A nanobody against a DUF4250 domain-containing protein

Let's begin with a tryptophan, the very last residue of our target's chain, which offers a broad aromatic ring and a backbone able to accept hydrogen bonds. The target is a DUF4250 domain-containing protein from Bacteroidales, and our binder is a nanobody. Every structure and binding outcome here is a computational estimate, and none has been measured.

Here is the target: MTLFSLRSDFFNLYLNTMELPKDPMMLYSVINMKLRDNYKSLDELCKKEDVERASIEKQLATAGFEYSPEHNKFW

And here is the starting nanobody: QVQLVESGGGMVQPGGSLRLSCAASGFTGGVRASAWVRRAPGKGPEWVSTIRYESGKTYYADSVKGRFTISRDNAKNTLYLQMNSLKPEDTALYYCARITPYYDGDRSYQMIYWGQGTQVTVSS

Predicted complex (target, then binder):
Amino acid sequence: MTLFSLRSDFFNLYLNTMELPKDPMMLYSVINMKLRDNYKSLDELCKKEDVERASIEKQLATAGFEYSPEHNKFW
Amino acid sequence: QVQLVESGGGMVQPGGSLRLSCAASGFTGGVRASAWVRRAPGKGPEWVSTIRYESGKTYYADSVKGRFTISRDNAKNTLYLQMNSLKPEDTALYYCARITPYYDGDRSYQMIYWGQGTQVTVSS
Repeated sequence: MTLFSLRSDFFNLYLNTMELPKDPMMLYSVINMKLRDNYKSLDELCKKEDVERASIEKQLATAGFEYSPEHNKFW
Repeated sequence: QVQLVESGGGMVQPGGSLRLSCAASGFTGGVRASAWVRRAPGKGPEWVSTIRYESGKTYYADSVKGRFTISRDNAKNTLYLQMNSLKPEDTALYYCARITPYYDGDRSYQMIYWGQGTQVTVSS
């Protein structure tokens, strides 16, 4: 429960959506949750979700977060 | 018990300034980054600013660049947001977030902790 937390009132905005959040902090939270639970790598996530890896990395880097392959998460 | 408490919100006229604070208590590990996120009425969350603790680097949303400054005081375990040249569109509930490493034996995780928010209202 507390290993990765998004405030419940923020999280309800993304329930049942097919699109990843556009806000970098929400995207950071959702992407890291998916990498923890569903995918072994960012490449796998991007293939399965049909998104461009470069777009995700650019958006998160703007907010100060970079992907760590070693930890399979944005750091 | 960990806790983040925001303060410093209030009502201000356009062009005014406010300084928000976020006091952290009860945290036992390090901190990787802190952020400010705001939520305007009827809108979703909007990232405002990040500070990374190890490098000291700061990051800002385009909508606040040049007007807002994120900073910290490690001795007081407090995060700040100096807001200058405030506009009506800055009206929102402002939350601080703290990103910490968390170690569970053989794995490391990242935890995001949130405060309750402090209201900023910019109106004539």

Numbering runs sequentially along each chain, with no antibody scheme. Each design is made from, and compared with, the best so far, which I call the working design.

We start with p.Tyr59Val in CDR2, where the tyrosine rests against the target's Ala63 and Gly64. For the binder carrying it, predicted association is strongly disfavored relative to the working design. No reliable pose emerges. Those target residues have almost no side chain, so perhaps a broad ring covers them in a way a short valine cannot.

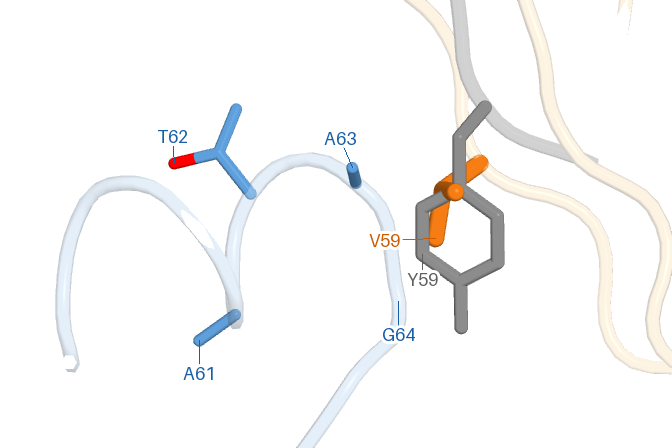
The p.Tyr59Val substitution beside target Ala63 and Gly64, with the old side chain gray, the new one orange and target residues blue. The close-ups each come from a single predicted structure, whose polar contacts are dashed; only those that persist from model to model count as bonds in the text.

Next comes p.Tyr59Phe + p.Ile99Tyr, changing that same tyrosine and a CDR3 isoleucine that meets the target's Met25, Tyr28 and Phe65. This pair likely disfavors complex formation, and by a wide margin. The binder cannot be placed with confidence. The missing hydroxyl at 59 may matter, or a ring at 99 may crowd its hydrophobic neighbors.

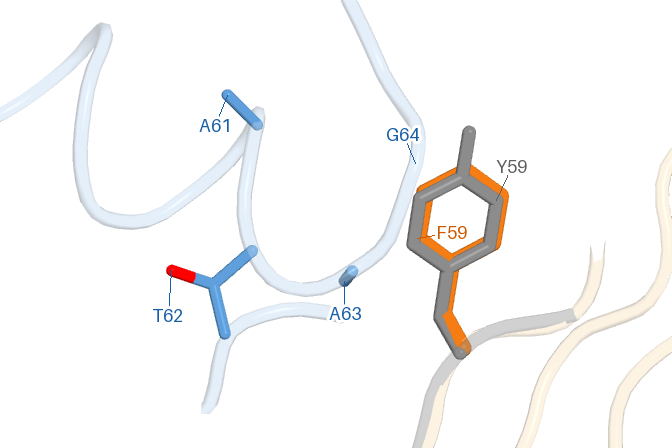
The p.Tyr59Phe substitution near target Ala63 and Gly64, with the variant laid onto the earlier design's pose.

Now take p.Arg52Lys + p.Gln110Met. In CDR2, Arg52 hydrogen bonds to the target backbone at Gly64 and Trp75. In CDR3, Gln110 bonds to the target's Tyr28 and Phe74 backbone while lying against Lys73 and Trp75. If these substitutions were made, binding would probably be improved. Lys52 keeps the backbone bonds, and Met110 settles against target Tyr28, Lys73 and Trp75. Elsewhere, binder Ser108 gains a hydrogen bond to target Lys73. A flexible, nonpolar side chain plausibly suits these aromatic surroundings, though we cannot credit either change alone. Both enter the working design.

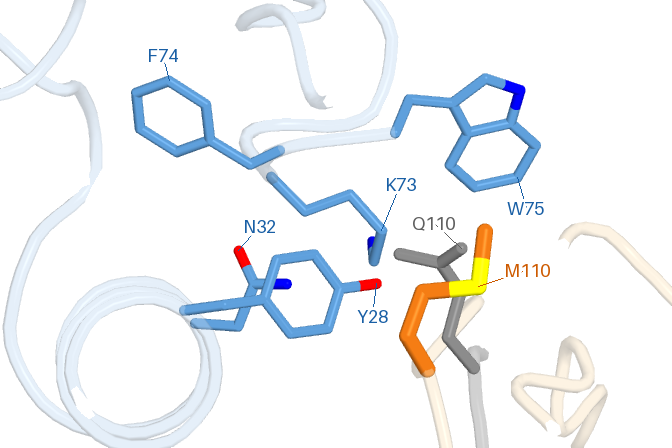
The p.Gln110Met substitution among target Tyr28, Lys73, Phe74 and Trp75.

Next door, p.Tyr109Asp replaces a ring that leans on the target's Arg36. Carrying it, the binder is improved in predicted binding. The aspartate still touches Arg36 and adds a salt bridge to target Lys73, while Ser108 gives up its bond to that lysine. An acid seems well matched to these basic neighbors, and we carry Asp109 forward.

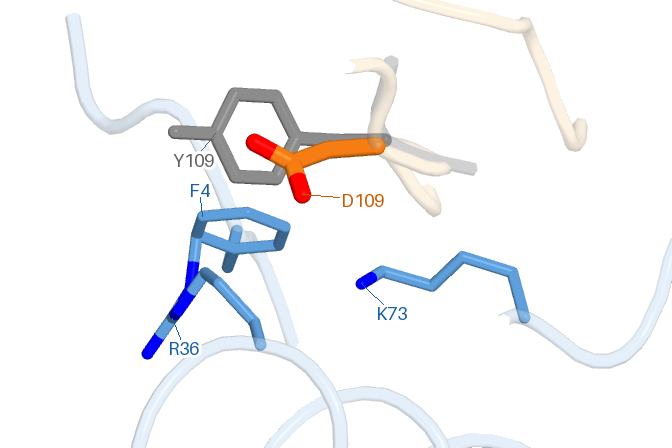
The p.Tyr109Asp substitution with target Arg36 and Lys73.

Consider p.Ala33Leu + p.Ser108Arg. Ala33, in CDR1, only grazes the target's Phe65, while Ser108 now hydrogen bonds to target His71 and touches Trp75. In this binder, the pair reduces modelled binding. Leu33 reaches Phe65, and Arg108 lies against His71 and Trp75 without the hydrogen bond. Binder Lys52 also loses its bond to Trp75, and Asp109 its contact with target Arg36. The added bulk may cost more in polar contacts than it returns in packing.

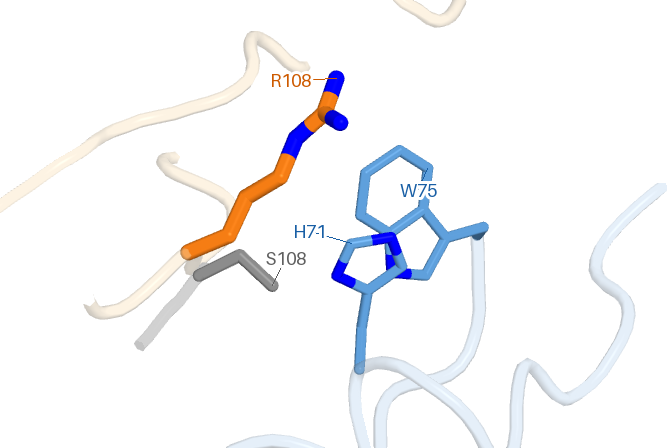
The p.Ser108Arg substitution beside target His71 and Trp75.

With p.Met111Thr, we change a CDR3 methionine that contacts the target's Phe4. The computed interaction is essentially unaffected. Threonine finds no lasting partner, which suggests that the Phe4 contact contributes little. The working design keeps its methionine.

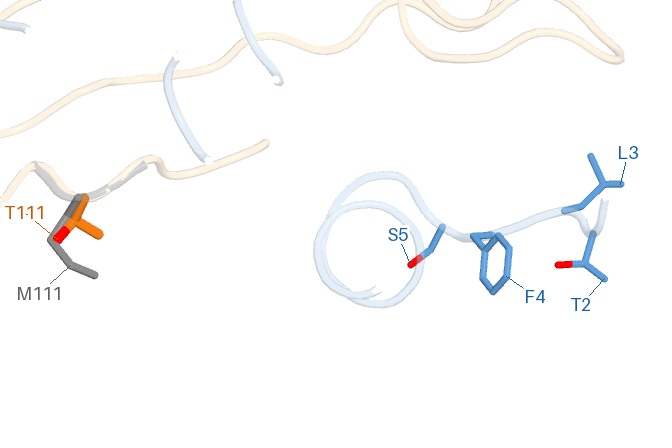
The p.Met111Thr substitution near target Leu3 and Phe4.

In p.Arg32Asp + p.Asp109Met, we replace a CDR1 arginine lying on the target's Trp75 and the aspartate bridging to its Lys73. Predicted association is on par with the working design, which stays as it is. Asp32 makes no stable contact, and Met109 touches target Arg36 with no salt bridge. Meanwhile binder Arg107 pairs with target Asp37, and binder Ser108 bonds to Lys73 again. These gains may compensate, so the bridge from 109 looks replaceable.

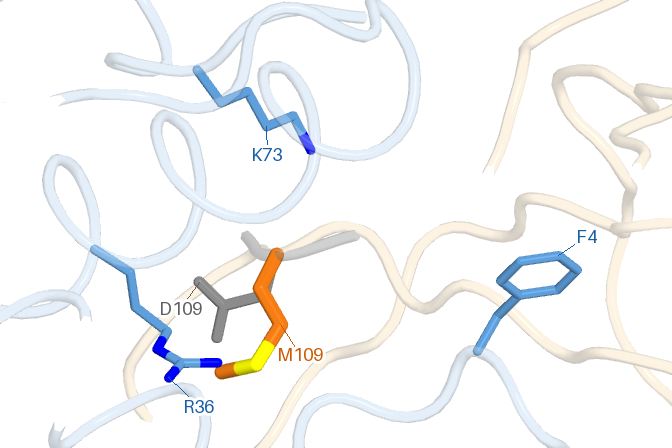
The p.Asp109Met substitution with target Arg36 and Lys73.

What about p.Ala33Leu + p.Tyr59Gln? The alanine brushes the target's Phe65, and the tyrosine covers its Ala63 and Gly64. Together these likely disfavor complex formation severely. There is no dependable pose to inspect, but I suspect the loss of tyrosine, since every replacement we have seen at 59 accompanies a large drop. Leu33 may contribute too.

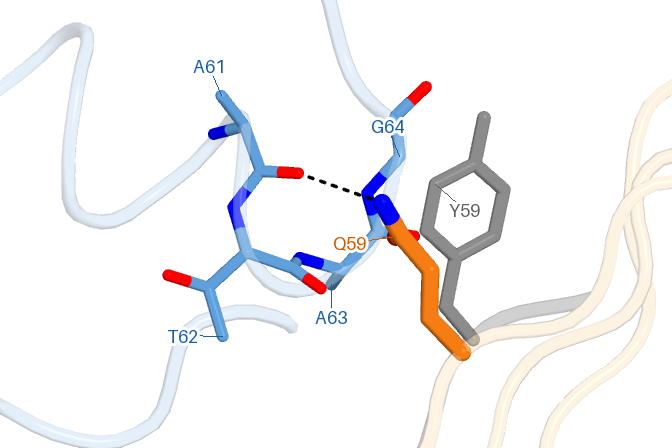
The p.Tyr59Gln substitution beside target Ala63 and Gly64.

Now p.Tyr102Glu + p.Asp109Leu. Tyr102, in CDR3, has no regular partner, whereas Asp109 engages the target's Arg36 and Lys73. With both changes, binding would probably be compromised. Glu102 also goes unpartnered, Leu109 retains only Arg36, and binder Ile112 loses touch with target Met25. An uncompensated loss of the salt bridge could explain this, although the new charge at 102 may also matter.

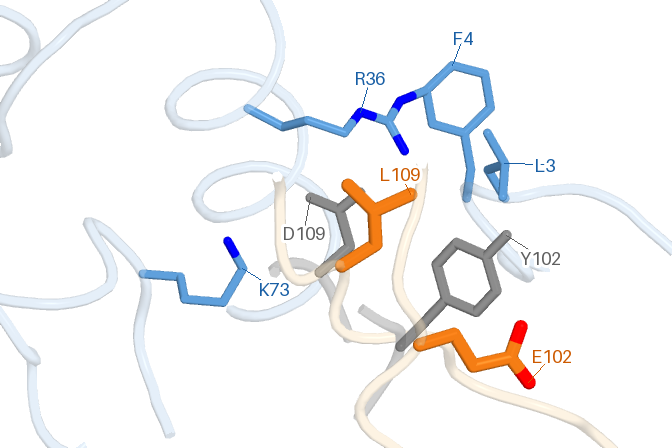
The p.Tyr102Glu + p.Asp109Leu substitutions with target Phe4, Arg36 and Lys73.

The design p.Ala33Thr + p.Asp104Asn alters the alanine at the edge of target Phe65 and a CDR3 aspartate with no persistent contact. Carrying these, the binder is about unchanged in expected binding. Thr33 makes fuller contact with Phe65, and Asn104 remains unengaged. Simply reaching that ring seems to earn little, and neither change is kept.

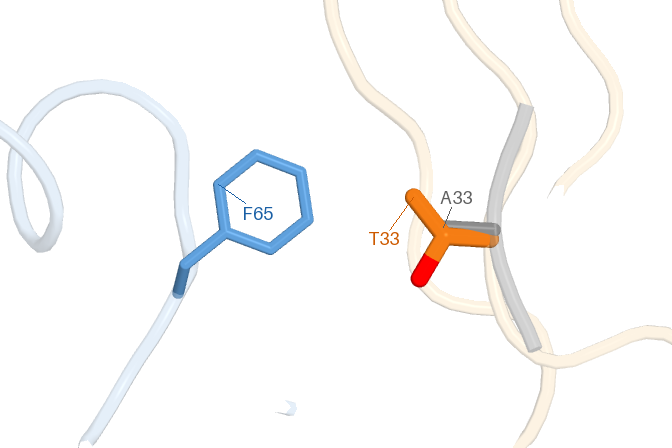
The p.Ala33Thr substitution next to target Phe65.

Take p.Lys52Arg + p.Arg107Gly. The lysine bonds to the target backbone at Gly64 and Trp75, and Arg107 sits against the target's Arg36, positive beside positive. The pair does not appreciably alter predicted binding, so we keep neither. Arg52 makes the same backbone bonds, and Gly107 drops out of contact. Perhaps relief from repulsion offsets the lost packing.

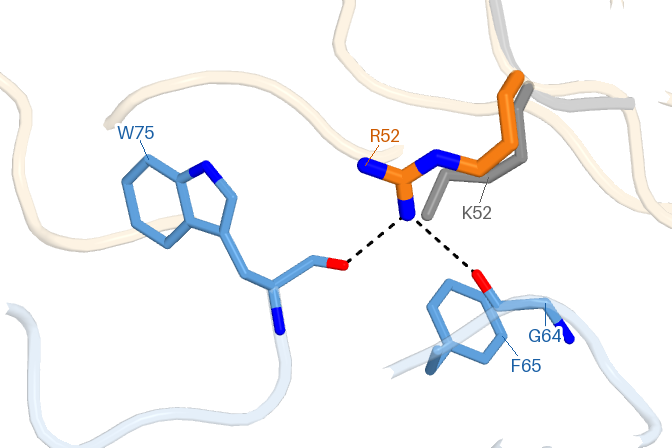
The p.Lys52Arg substitution with target Gly64, Phe65 and Trp75.

We return to the methionine on the target's Phe4 with p.Met111Ile. The modelled interaction is much the same, and the working design stands. Isoleucine, like threonine, holds no consistent contact, again suggesting that this side chain carries little of the interface.

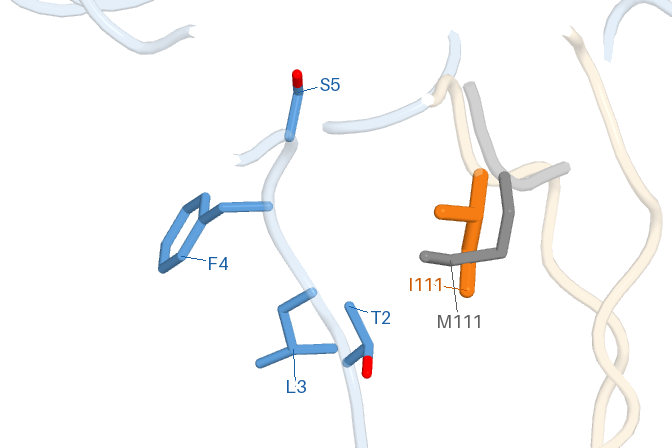
The p.Met111Ile substitution near target Leu3 and Phe4.

Next is p.Asp109Lys + p.Ile112Phe. Asp109 pairs with the target's Lys73, and Ile112, in CDR3, nestles against Met25, Tyr28 and Ser29 on a target helix. For this variant, computed association is heavily disfavored, and no trustworthy pose results. Lysine would bring positive charge to a positive patch, and phenylalanine may be too large for its place on the helix. Either could be responsible.

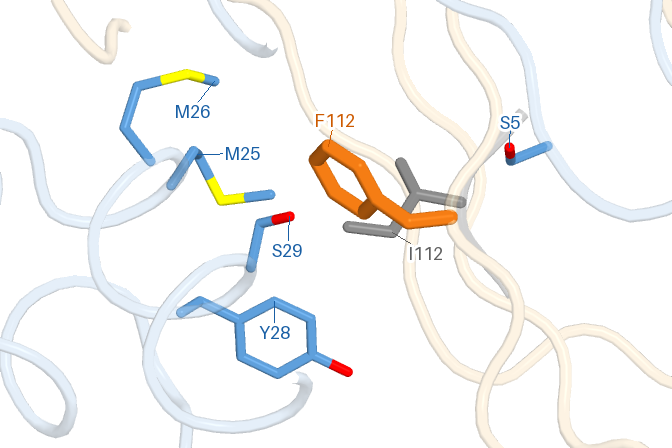
The p.Ile112Phe substitution among target Met25, Met26, Tyr28 and Ser29.

In p.Pro101Arg + p.Arg107Gly, we change a CDR3 proline resting on target Trp75 and the arginine beside target Arg36. This combination likely disfavors complex formation. Neither new residue stays in contact, and binder Asp109 no longer packs against Arg36. Because Gly107 is tolerated in another pairing, suspicion falls on losing the proline, whose ring may both cover the tryptophan and stiffen the loop.

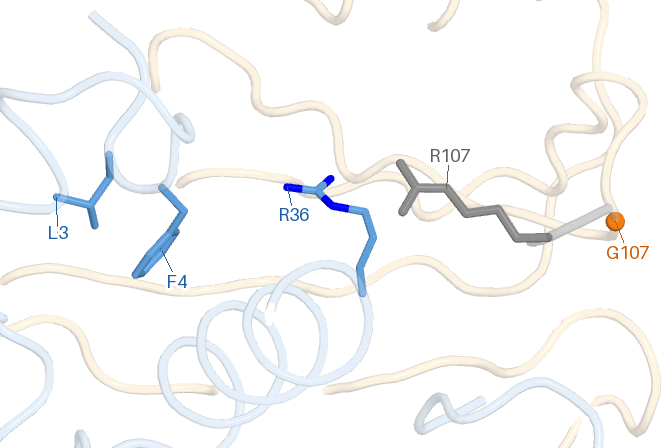
The p.Arg107Gly substitution with target Leu3, Phe4 and Arg36.

Then we have p.Thr50Arg + p.Arg107Lys. Thr50, in CDR2, hydrogen bonds to the backbone of target Ala63, and Arg107 touches target Arg36. If both were replaced, binding would probably be badly compromised. Arg50 keeps the bond and reaches target Phe65, but binder Lys52 loses its bond to target Trp75, and Lys107 scarcely meets Arg36. My inference is that a long, positive side chain at 50 disturbs the nearby Lys52.

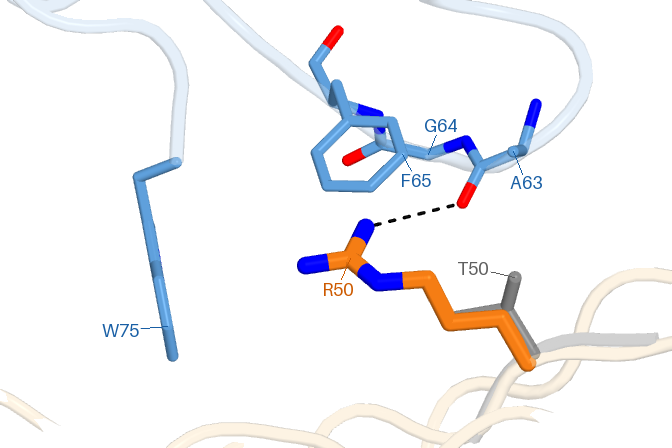
The p.Thr50Arg substitution beside target Ala63, Gly64, Phe65 and Trp75.

Consider p.Tyr102Leu + p.Ile112Phe, affecting the unpartnered tyrosine and the isoleucine on target Met25, Tyr28 and Ser29. Carrying them, the binder is greatly impaired in predicted binding. Leu102 finds no partner either. Phe112 touches the same helix residues, yet the pose shifts, separating binder Pro45 from target Tyr14 and binder Asp109 from target Arg36. Both designs with Phe112 fare very poorly, consistent with an oversized ring, though neither tests it alone.

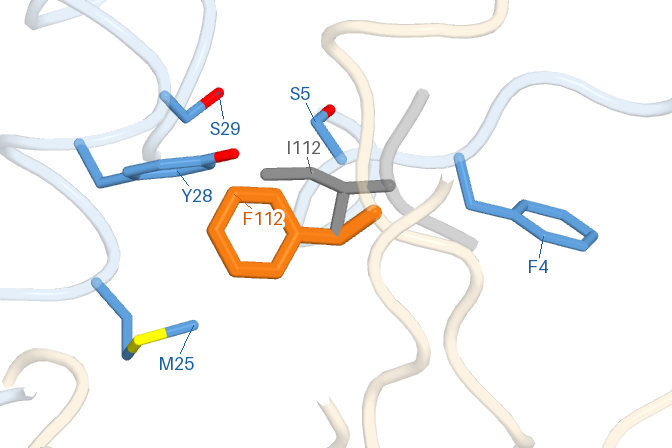
The p.Ile112Phe substitution with target Phe4, Met25, Tyr28 and Ser29.

With p.Ser108Ile + p.Asp109Ser, we replace the serine bonded to target His71 and the aspartate bridged to target Lys73. The predicted interaction is roughly unaffected, and the working design stays. Ile108 lies on target Trp75 without the His71 bond, while Ser109 only skims Arg36 and Lys73. The contacts do not readily explain why those losses cost so little.

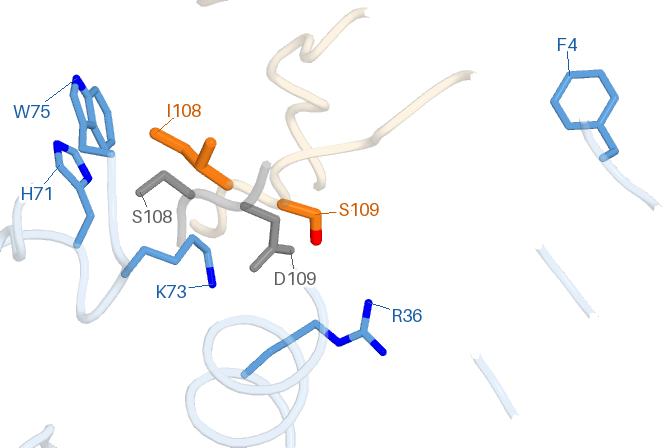
The p.Ser108Ile + p.Asp109Ser substitutions among target Arg36, His71, Lys73 and Trp75.

Now p.Arg32Ser + p.Lys52Arg. Arg32 leans on the target's Trp75, and Lys52 bonds to the target backbone there and at Gly64. In this binder, the pair boosts modelled binding. Ser32 hardly reaches Trp75, Arg52 preserves the backbone bonds, and binder Trp47 loses contact with target Thr62, so no new contact accounts for the gain. Less bulk or charge at 32 might help, but that change is not isolated. Both go into the working design.

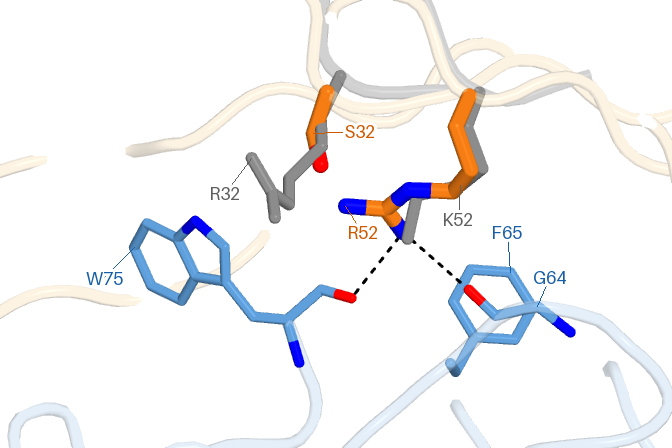
The p.Arg32Ser + p.Lys52Arg substitutions with target Gly64, Phe65 and Trp75.

In p.Pro101Asp + p.Met110Gln, both original side chains rest on the target's Trp75. The computed interaction suffers greatly. Gln110 keeps that contact and hydrogen bonds to target Tyr28, but Asp101 only brushes the tryptophan. Binder Tyr103 also comes off it, and binder Ser108 loses its bond to target His71. It seems that making this nonpolar covering more polar loosens the loop, though we cannot divide the blame.

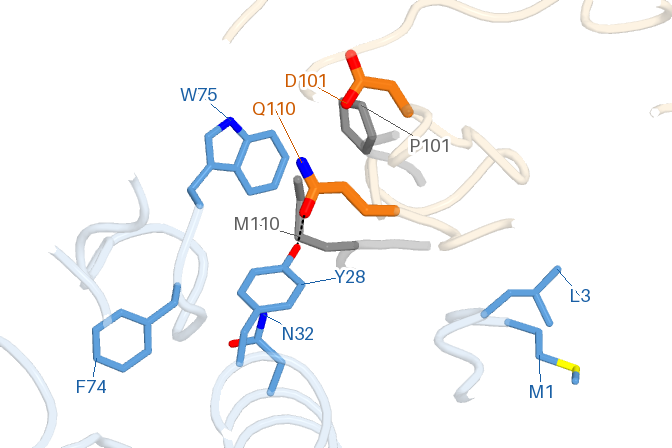
The p.Pro101Asp + p.Met110Gln substitutions among target Tyr28, Phe74 and Trp75.

The best design of the series therefore carries p.Arg32Ser + p.Tyr109Asp + p.Gln110Met, with position 52 back at arginine. It ranks far above the start in predicted binding, and its interface is modelled with confidence.

Here is its sequence: QVQLVESGGGMVQPGGSLRLSCAASGFTGGVSASAWVRRAPGKGPEWVSTIRYESGKTYYADSVKGRFTISRDNAKNTLYLQMNSLKPEDTALYYCARITPYYDGDRSDMMIYWGQGTQVTVSS

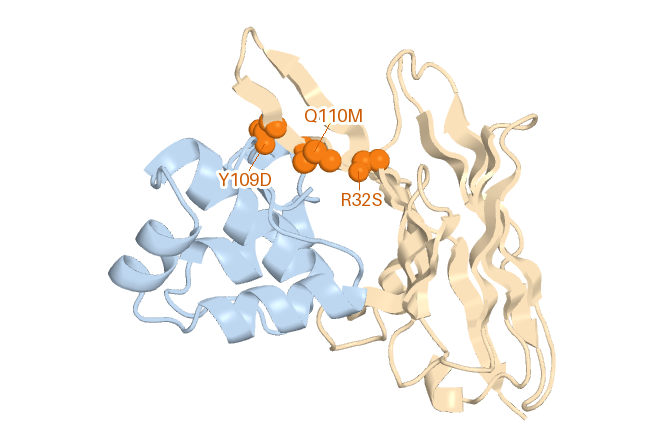
The whole final complex, with the target pale blue, the binder pale orange and side chains that differ from the start as orange spheres.

So what does this target want? Around its Trp75, the predictions favor a largely nonpolar covering from the binder's Pro101, Tyr103 and Met110, with a small serine at 32. Along its Ala63 and Gly64, they favor tyrosine at binder position 59 and hydrogen bond donors aimed at the backbone: a compact threonine at 50, and arginine or lysine at 52. Beside its Arg36 and Lys73, they favor aspartate at 109, which in the final model bridges to Arg36 and packs against Lys73, although methionine and serine are tolerated in certain pairings.

The target's Met25 and Tyr28 are met by the binder's Ile99 and Ile112, where medium-sized aliphatic side chains appear to fit best. Framework residues Val37, Pro45, Trp47 and Trp114 extend the hydrophobic surface, though no design varies them, while position 111 looks permissive. On the binder, the predictions argue against replacing Tyr59 and, on the evidence of paired substitutions, against aromatic rings at 99 or 112, arginine at 50, and either charge in place of Pro101.